# Substitutions in a nanobody against a Methylocystaceae acylphosphatase

The target was an acylphosphatase from Methylocystaceae.

Target sequence: MRRKALRIIVSGRVQGVGFRAFLAHAAARLELSGFARNRGQDEVETLVAGEATALEDFARLARHGPPGARVESYREEEASAAEAGEAGFVVAPSV

Starting nanobody sequence: QVQLQESGGGVVGPGGSLRLACAFSGRVSSIAFVAWFRQTPGEERDFVAAISLSGGSTSYGDFVEGRFTITRDNAKNTVNLQMNFLKPEDTADYYCAAMMFRGRGFFKIYWGQGTQVTVSS

This is the structural model for those sequences.
């Protein structure tokens, strides 16, 4: 199996609702490495690397977000596994 | 199915403390994530805190500013929210929610009925 990577950016009511913790939990369950971080005032960015079907499952979860979230915009793009950084999944500093 | 019951709400003065509990029953081994939200009349629910039951990682809403702590009590099948240095703006109904994954890419969320916290000025 080949390790792939995916970058996802969601916007809307996505900050202050536990979105990054939700993504960290999802990544751990799906054995994905990478990060999540707030971007600006209304976006969350996440980049994950791992097995292709796990990435699809992660993306499905990211489209919904945690209970308090309202995702108004979703985009995704392929990324390289190197961009996911070290092993494991971290909540990275806001940008 | 999972049932949730909040407890521990009440009336306290500014600077006081309360400890909320969310007790869950039913298919509890399927719960992946427990969170607390709060709501005032006419407003949407605000995220307060969350804990992963598999890994123990926690997250907090920005307004918490280190004042609240979410923990798991395995012996009692509860998740607790310790609330310190309470302010009048913390007055709200507090709800717990449990998330269960359904397969690898889906989830369902169960909500409790809420417990009122009043911080009188």
């Amino acid at each position: 199996m080949r390790r792939k990577a995916l970058r996802i950016i969601v916007s809307g009511r996505v900050q202050g609702v536990g979105f990054r913790a939700f993504l960290a939990h999802a990544a751990a369950r799906l054995e994905l490495s990478g990060f999540a971080r707030n971007r600006g005032q209304d976006e969350v960015e996440t980049l994950v690397a791992g097995e292709a079907t796990a990435l699809e499952d992660f993306a499905r979860l990211a489209r919904h977000g945690p209970p308090g979230a309202r995702v108004e915009s979703y985009r995704e793009e392929e990324a390289s596994a190197a961009e996911a950084g070290e092993a494991g999944f971290v909540v990275a500093p806001s940008v | 199915q999972v049932q949730l019951q909040e407890s521990g709400g009440g009336v306290v003065g500014p600077g006081g403390s309360l400890r909320l509990a969310c007790a869950f029953s039913g298919r509890v081994s399927s719960i992946a994530f427990v969170a607390w939200f709060r709501q005032t009349p006419g407003e949407e629910r605000d995220f307060v805190a969350a804990i992963s039951l598999s890994g123990g990682s926690t997250s907090y809403g920005d307004f918490v500013e280190g004042r609240f702590t979410i923990t798991r009590d395995n012996a009692k099948n509860t998740v607790n929210l310790q609330m310190n240095f309470l302010k009048p703006e913390d007055t709200a109904d507090y709800y717990c929610a449990a998330m269960m994954f359904r397969g690898r890419g889906f989830f369902k969320i169960y909500w409790g009925q809420g417990t009122q916290v009043t911080v009188s000025s």

The structures and binding effects described here, however plausible, were computed and not measured.

## G103D and I109V

The variant with G103D and I109V, both in the CDR3 loop, was predicted to be a stronger binder than the starting design. Binder Gly103 had formed a backbone hydrogen bond to target Arg29, whereas Asp103 made no lasting contact. Val109, a carbon smaller than isoleucine, still rested against target Pro67. Elsewhere, some packing was lost, while binder Phe47 and Arg104 gained backbone hydrogen bonds with target Gly16 and Arg60, respectively.

This candidate alone could not divide the credit. Both substitutions were carried into the reference, the best design so far.

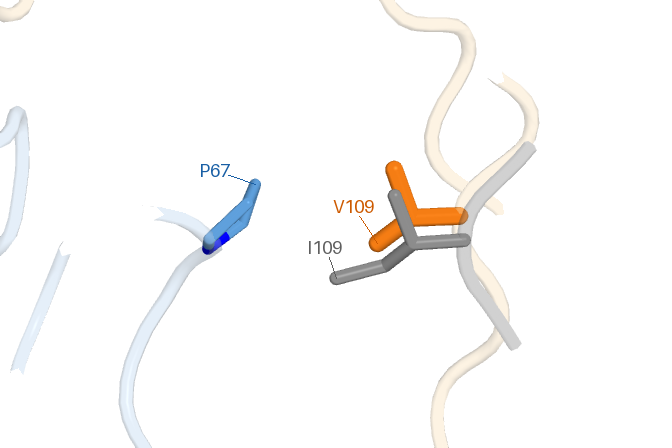
I109V beside target Pro67, with the old side chain in gray, the new one in orange and the target in blue. Only one of the repeated predictions is pictured each time, with dashes for its possible hydrogen bonds; some don't hold up in repeat predictions, and the text doesn't count them.

## F101Y

With F101Y in CDR3, the binder was predicted to grip the target worse than the reference, which stayed unchanged. Binder Phe101 lay against the target's helical residues Phe22, His25, Ala26, Arg29 and Leu61. Tyrosine hydrogen-bonded to the backbone of Phe22 and Ala26 but gave up the packing against Phe22. A hydroxyl must shed water to enter an interface, and here the new bonds may not have repaid that cost.

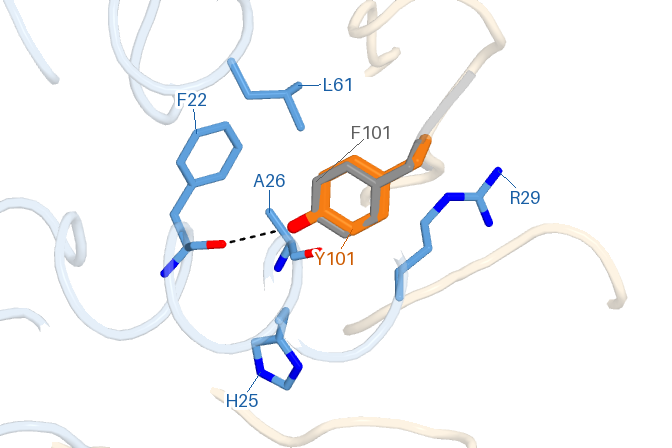
F101Y among target Phe22, His25, Ala26, Arg29 and Leu61.

## V109I

With the reference as the baseline, V109I lowered predicted affinity, so valine stayed. Both side chains touched target Pro67, and the differences lay elsewhere. Despite some added packing, binder Phe47 lost its backbone hydrogen bond with target Gly16, and binder Phe107 lost contact with target Phe22. This reversal showed that valine itself helped when Asp103 was present, perhaps because its smaller size let the binder settle differently.

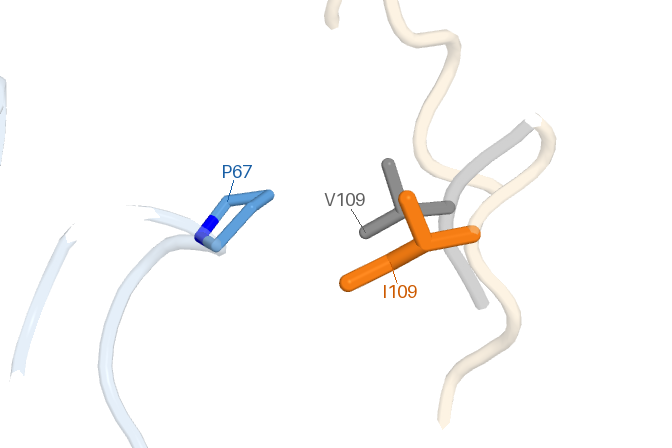
V109I next to target Pro67.

## F101D and F107Y

The binder with F101D and F107Y, both in CDR3, was predicted to underperform the reference by a wide margin and was dropped. Binder Phe101 and Phe107 had shared target Phe22 and Leu61, with Phe107 also reaching target Pro67. No reliable bound structure emerged, so there were no new contacts to inspect. Placing a charge against this largely nonpolar patch was a plausible cause, but the pair did not separate the two effects.

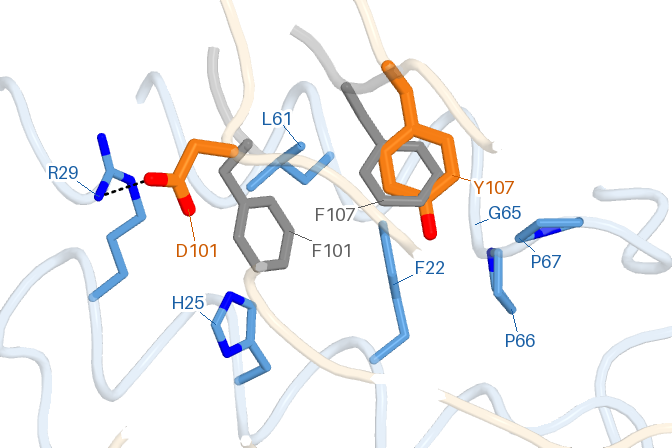
F101D and F107Y with target Phe22, His25, Arg29, Leu61 and Gly65 to Pro67.

## F101I

The F101I variant was modelled as a weaker binder than the reference and was not kept. Isoleucine still touched target Arg29 and Leu61 and made a backbone hydrogen bond to Arg29, but it missed target Phe22, His25 and Ala26. Farther away, the salt bridge from binder Asp46 to target Arg13 disappeared. Being hydrophobic was apparently not enough, since a short, branched side chain covered less of the helix than a flat ring.

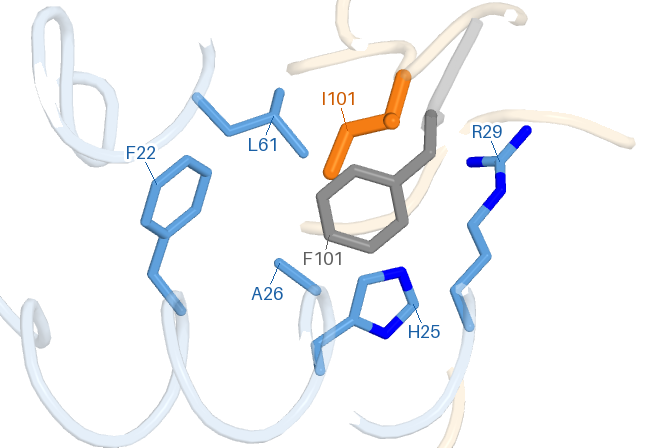
F101I with target Phe22, His25, Ala26, Arg29 and Leu61.

## M99A and F107Y

With M99A and F107Y, the binder was expected to grip the target far worse, and neither change was retained. In the reference, CDR3 residues Met99 and Phe107 both leaned on target Pro67. The candidate could not be placed on the target with confidence. Trimming methionine to alanine may have left a gap beside the proline, although that substitution was not tested alone.

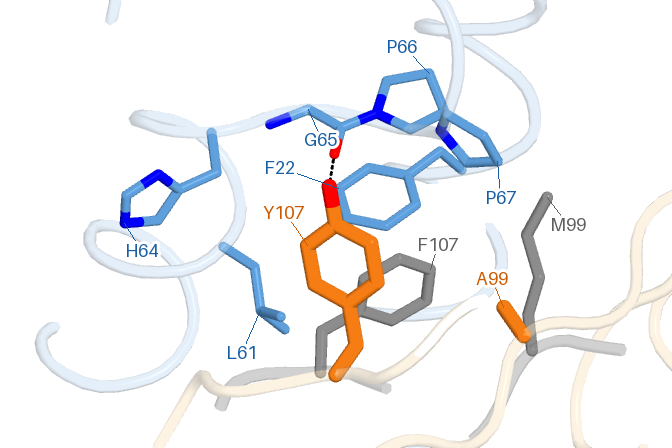
M99A and F107Y with target Phe22, Leu61 and His64 to Pro67.

## F107Y

On its own, F107Y kept predicted affinity at about the level of the reference, which retained phenylalanine. Tyrosine preserved the contacts with target Phe22, Leu61 and Pro67, added Gly65 and Pro66, and hydrogen-bonded to the Gly65 backbone. These additions brought no clear benefit. Because the hydroxyl was tolerated, suspicion in the earlier pairs fell on F101D and M99A, either alone or in combination with it.

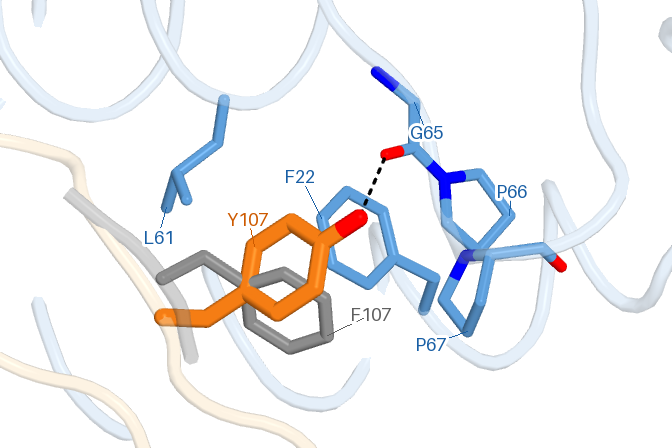
F107Y against target Phe22, Leu61, Gly65, Pro66 and Pro67.

## R104F

The binder with R104F in CDR3 roughly matched the reference in predicted binding, and arginine stayed. Either residue made a backbone hydrogen bond to target Arg60. Exchanging a positive charge for an aromatic ring is a large chemical change, so the unchanged outcome suggested that this side chain contributed little.

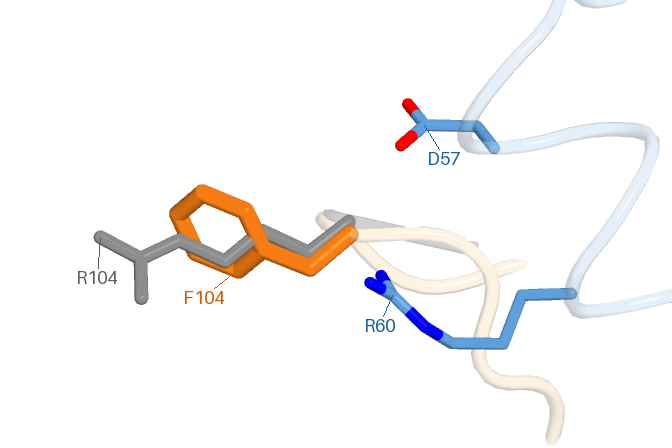
R104F near target Asp57 and Arg60.

## F101N

The F101N variant was predicted to be a far weaker binder than the reference and was discarded. It yielded no trustworthy bound arrangement. Asparagine is small and polar, and probably could not replace a ring that had spanned the target surface from Phe22 to Arg29 and across to Leu61. Since asparagine is neutral, a severe loss at this position did not require a charge.

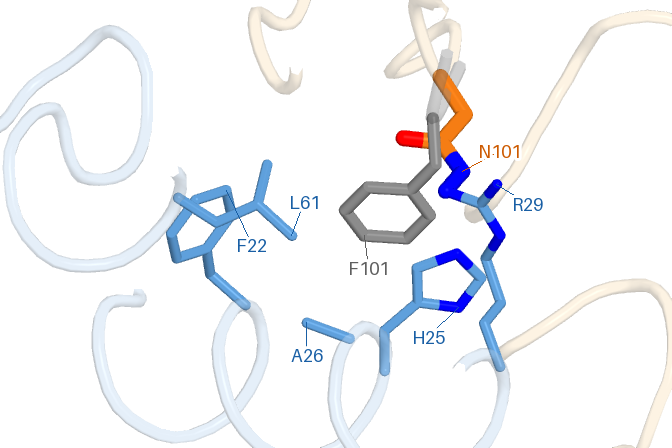
F101N with target Phe22, His25, Ala26, Arg29 and Leu61.

## G105M

With G105M in CDR3, the binder's computed grip was far worse, so glycine remained. Binder Gly105 had only grazed target Asp57, Arg60 and Leu61, and the methionine variant gave no dependable complex. Such slight contacts did not explain the loss. Glycine fits tight spaces and allows backbone angles that other residues resist, so methionine may have crowded the target or distorted the loop.

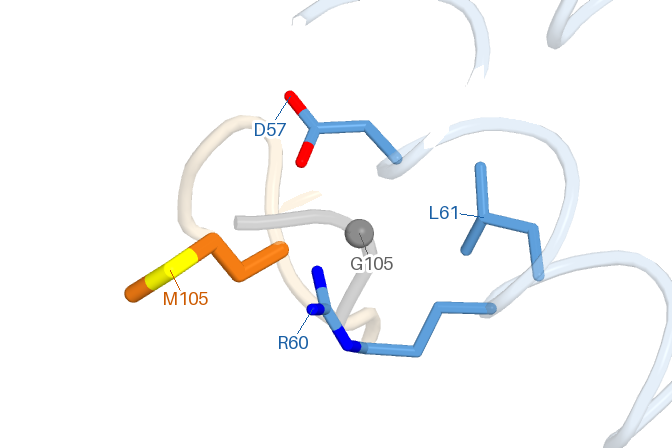
G105M near target Asp57, Arg60 and Leu61.

## A32D

Relative to the reference, A32D in CDR1 raised predicted affinity. Binder Ala32 had no persistent partner in the reference, whereas Asp32 formed a salt bridge with target Arg29. The gain most likely came from giving an idle position a charge complementary to its neighbor, without sacrificing other contacts. A32D joined G103D and I109V in the new reference.

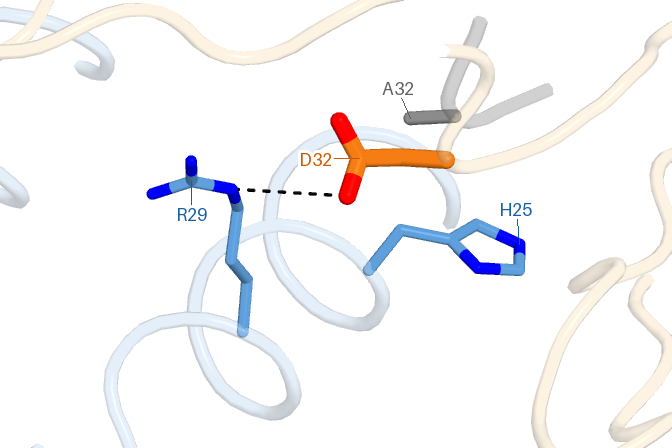
A32D beside target His25 and Arg29.

## F33Y

The binder with F33Y, also in CDR1, was predicted to outbind the reference. Binder Phe33 had touched target Phe22 and His25, while Tyr33 kept only His25 and showed no new hydrogen bond. The contacts therefore did not account for the improvement, though a more polar ring may have suited these surroundings. F33Y was carried forward.

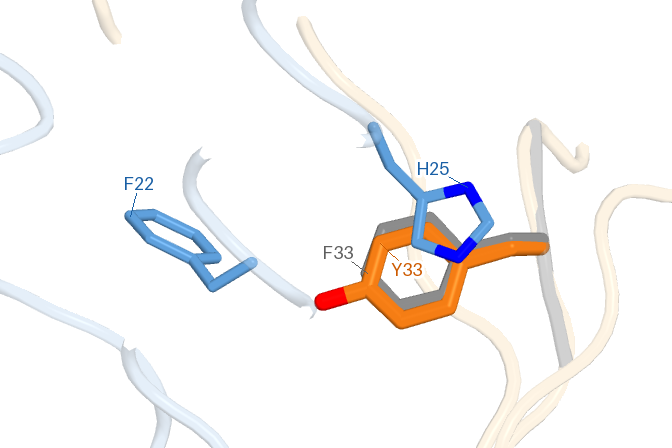
F33Y beside target Phe22 and His25.

## S59D

The S59D variant, altered in CDR2, was computed to be a much weaker binder than the reference and was set aside. Serine had only brushed target Ala21, whereas aspartate pressed against Gly18 and Ala21. Other contacts shifted too: binder Tyr33 left target His25 and hydrogen-bonded to the Gly18 backbone, and binder Phe47 lost its backbone bond with target Gly16. A carboxylate without a positive partner may have been costly enough to unsettle the fit.

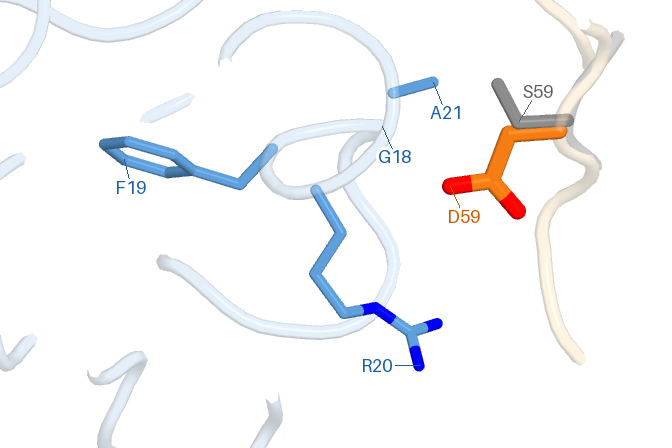
S59D with target Gly18, Phe19, Arg20 and Ala21, with the old binder overlaid on the new pose.

## F101Y and F107Y

With F101Y and F107Y together, the binder was predicted to grip about as well as the reference, which kept both phenylalanines. Binder Tyr101 added hydrogen bonds to the backbone of target Phe22 and Ala26, and binder Tyr107 did likewise with target Gly65. Both rings preserved their packing, including the Phe22 contact that F101Y had lost earlier. That may explain the milder outcome, but the reference had also changed, so F107Y could not be credited with a rescue.

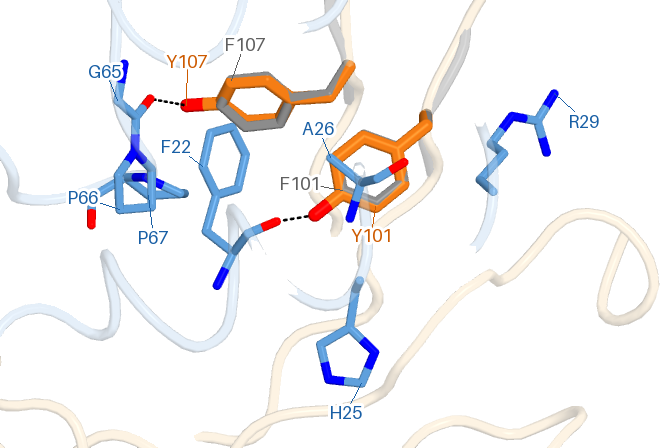
F101Y and F107Y with target Phe22, His25, Ala26, Arg29 and Gly65 to Pro67.

## R104M

R104M left predicted affinity near the reference baseline and was not adopted. Binder Arg104 now made only glancing contact with target Asp57 and Arg60, while Met104 formed a backbone hydrogen bond to Arg60. As with phenylalanine, the identity of this side chain seemed to matter little.

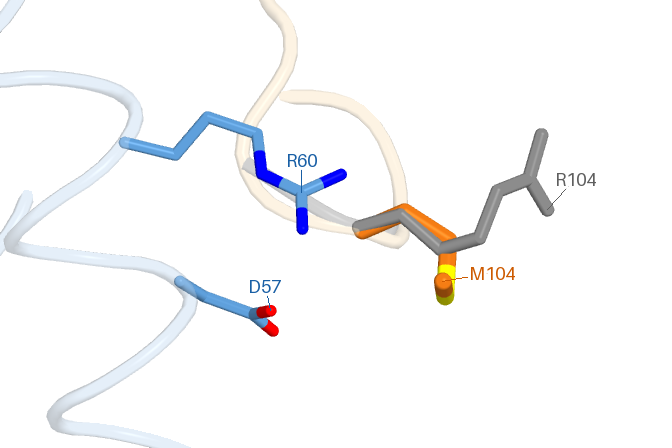
R104M near target Asp57 and Arg60.

## Y33W

The binder with Y33W fell far short of the reference in predicted binding, so tyrosine stayed. Tryptophan kept the contact with target His25 and added Ala21 and Phe22, which left the loss unexplained by contacts alone. Its larger double ring may have fitted awkwardly against the helix, since touching more residues need not mean fitting them better.

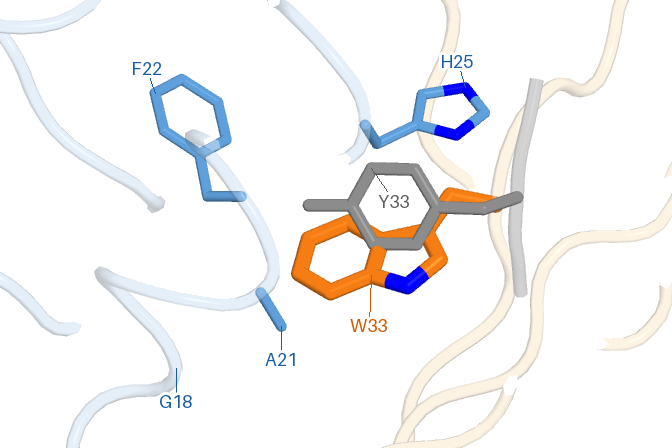
Y33W with target Gly18, Ala21, Phe22 and His25.

## M99L and F101R

The variant with M99L and F101R was predicted to be a far weaker binder than the reference and was rejected. Binder Met99 had touched target Pro67 and binder Phe101 had covered the helical patch, but their replacements could not be positioned reliably. Arginine removed the ring and may have brought a positive charge close to target Arg29. That reading agreed with the other losses at position 101, though leucine's share remained unknown.

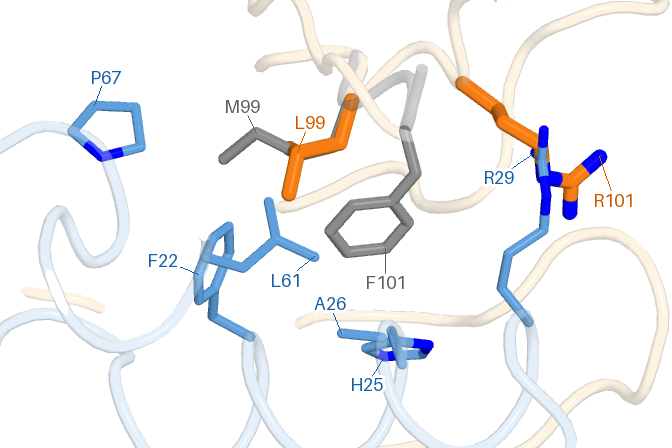
M99L and F101R overlaid on the earlier design's pose, with target Phe22, His25, Ala26, Arg29, Leu61 and Pro67.

## The final design

The best design carried A32D, F33Y, G103D and I109V. It was predicted to bind far better than the starting nanobody, and its interface was modelled with confidence.

Final sequence: QVQLQESGGGVVGPGGSLRLACAFSGRVSSIDYVAWFRQTPGEERDFVAAISLSGGSTSYGDFVEGRFTITRDNAKNTVNLQMNFLKPEDTADYYCAAMMFRDRGFFKVYWGQGTQVTVSS

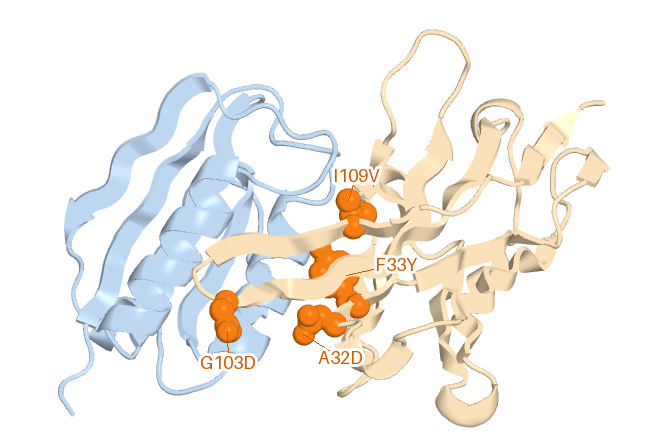
The whole final complex, with the target in pale blue, the binder in pale orange and the side chains that differ from the start as orange spheres.

## What this target wanted from a binder

The predictions favored an aromatic core in CDR3. Binder position 101 did best as phenylalanine against target Phe22, His25, Ala26, Arg29 and Leu61, while position 107 accepted phenylalanine or tyrosine. Binder Met99, Phe107, Val109 and Trp111 gathered around target Pro67, with valine preferred to isoleucine at 109. In CDR1, the predictions favored aspartate at 32, paired with target Arg29, and tyrosine at 33, against target His25.

The framework supplied further modelled contacts, although no substitution tested them. Binder Glu44 formed salt bridges with target Arg13 and Arg70, binder Asp46 with target Arg13, and binder Asp62 with target Arg20. Binder Arg45 and Phe47 made backbone hydrogen bonds with target Arg13 and Gly16, respectively.

Binder position 104 tolerated quite different side chains, and the separate value of Asp103 was not established. The predictions argued against nonaromatic residues at 101, tryptophan at 33, aspartate at 59 and a bulky residue such as methionine in place of Gly105. Met99 was changed only in pairs that fared badly, so keeping it was the cautious choice. Overall, they favored preserving the close-fitting rings and adding charge where the target offered an opposite charge to meet it.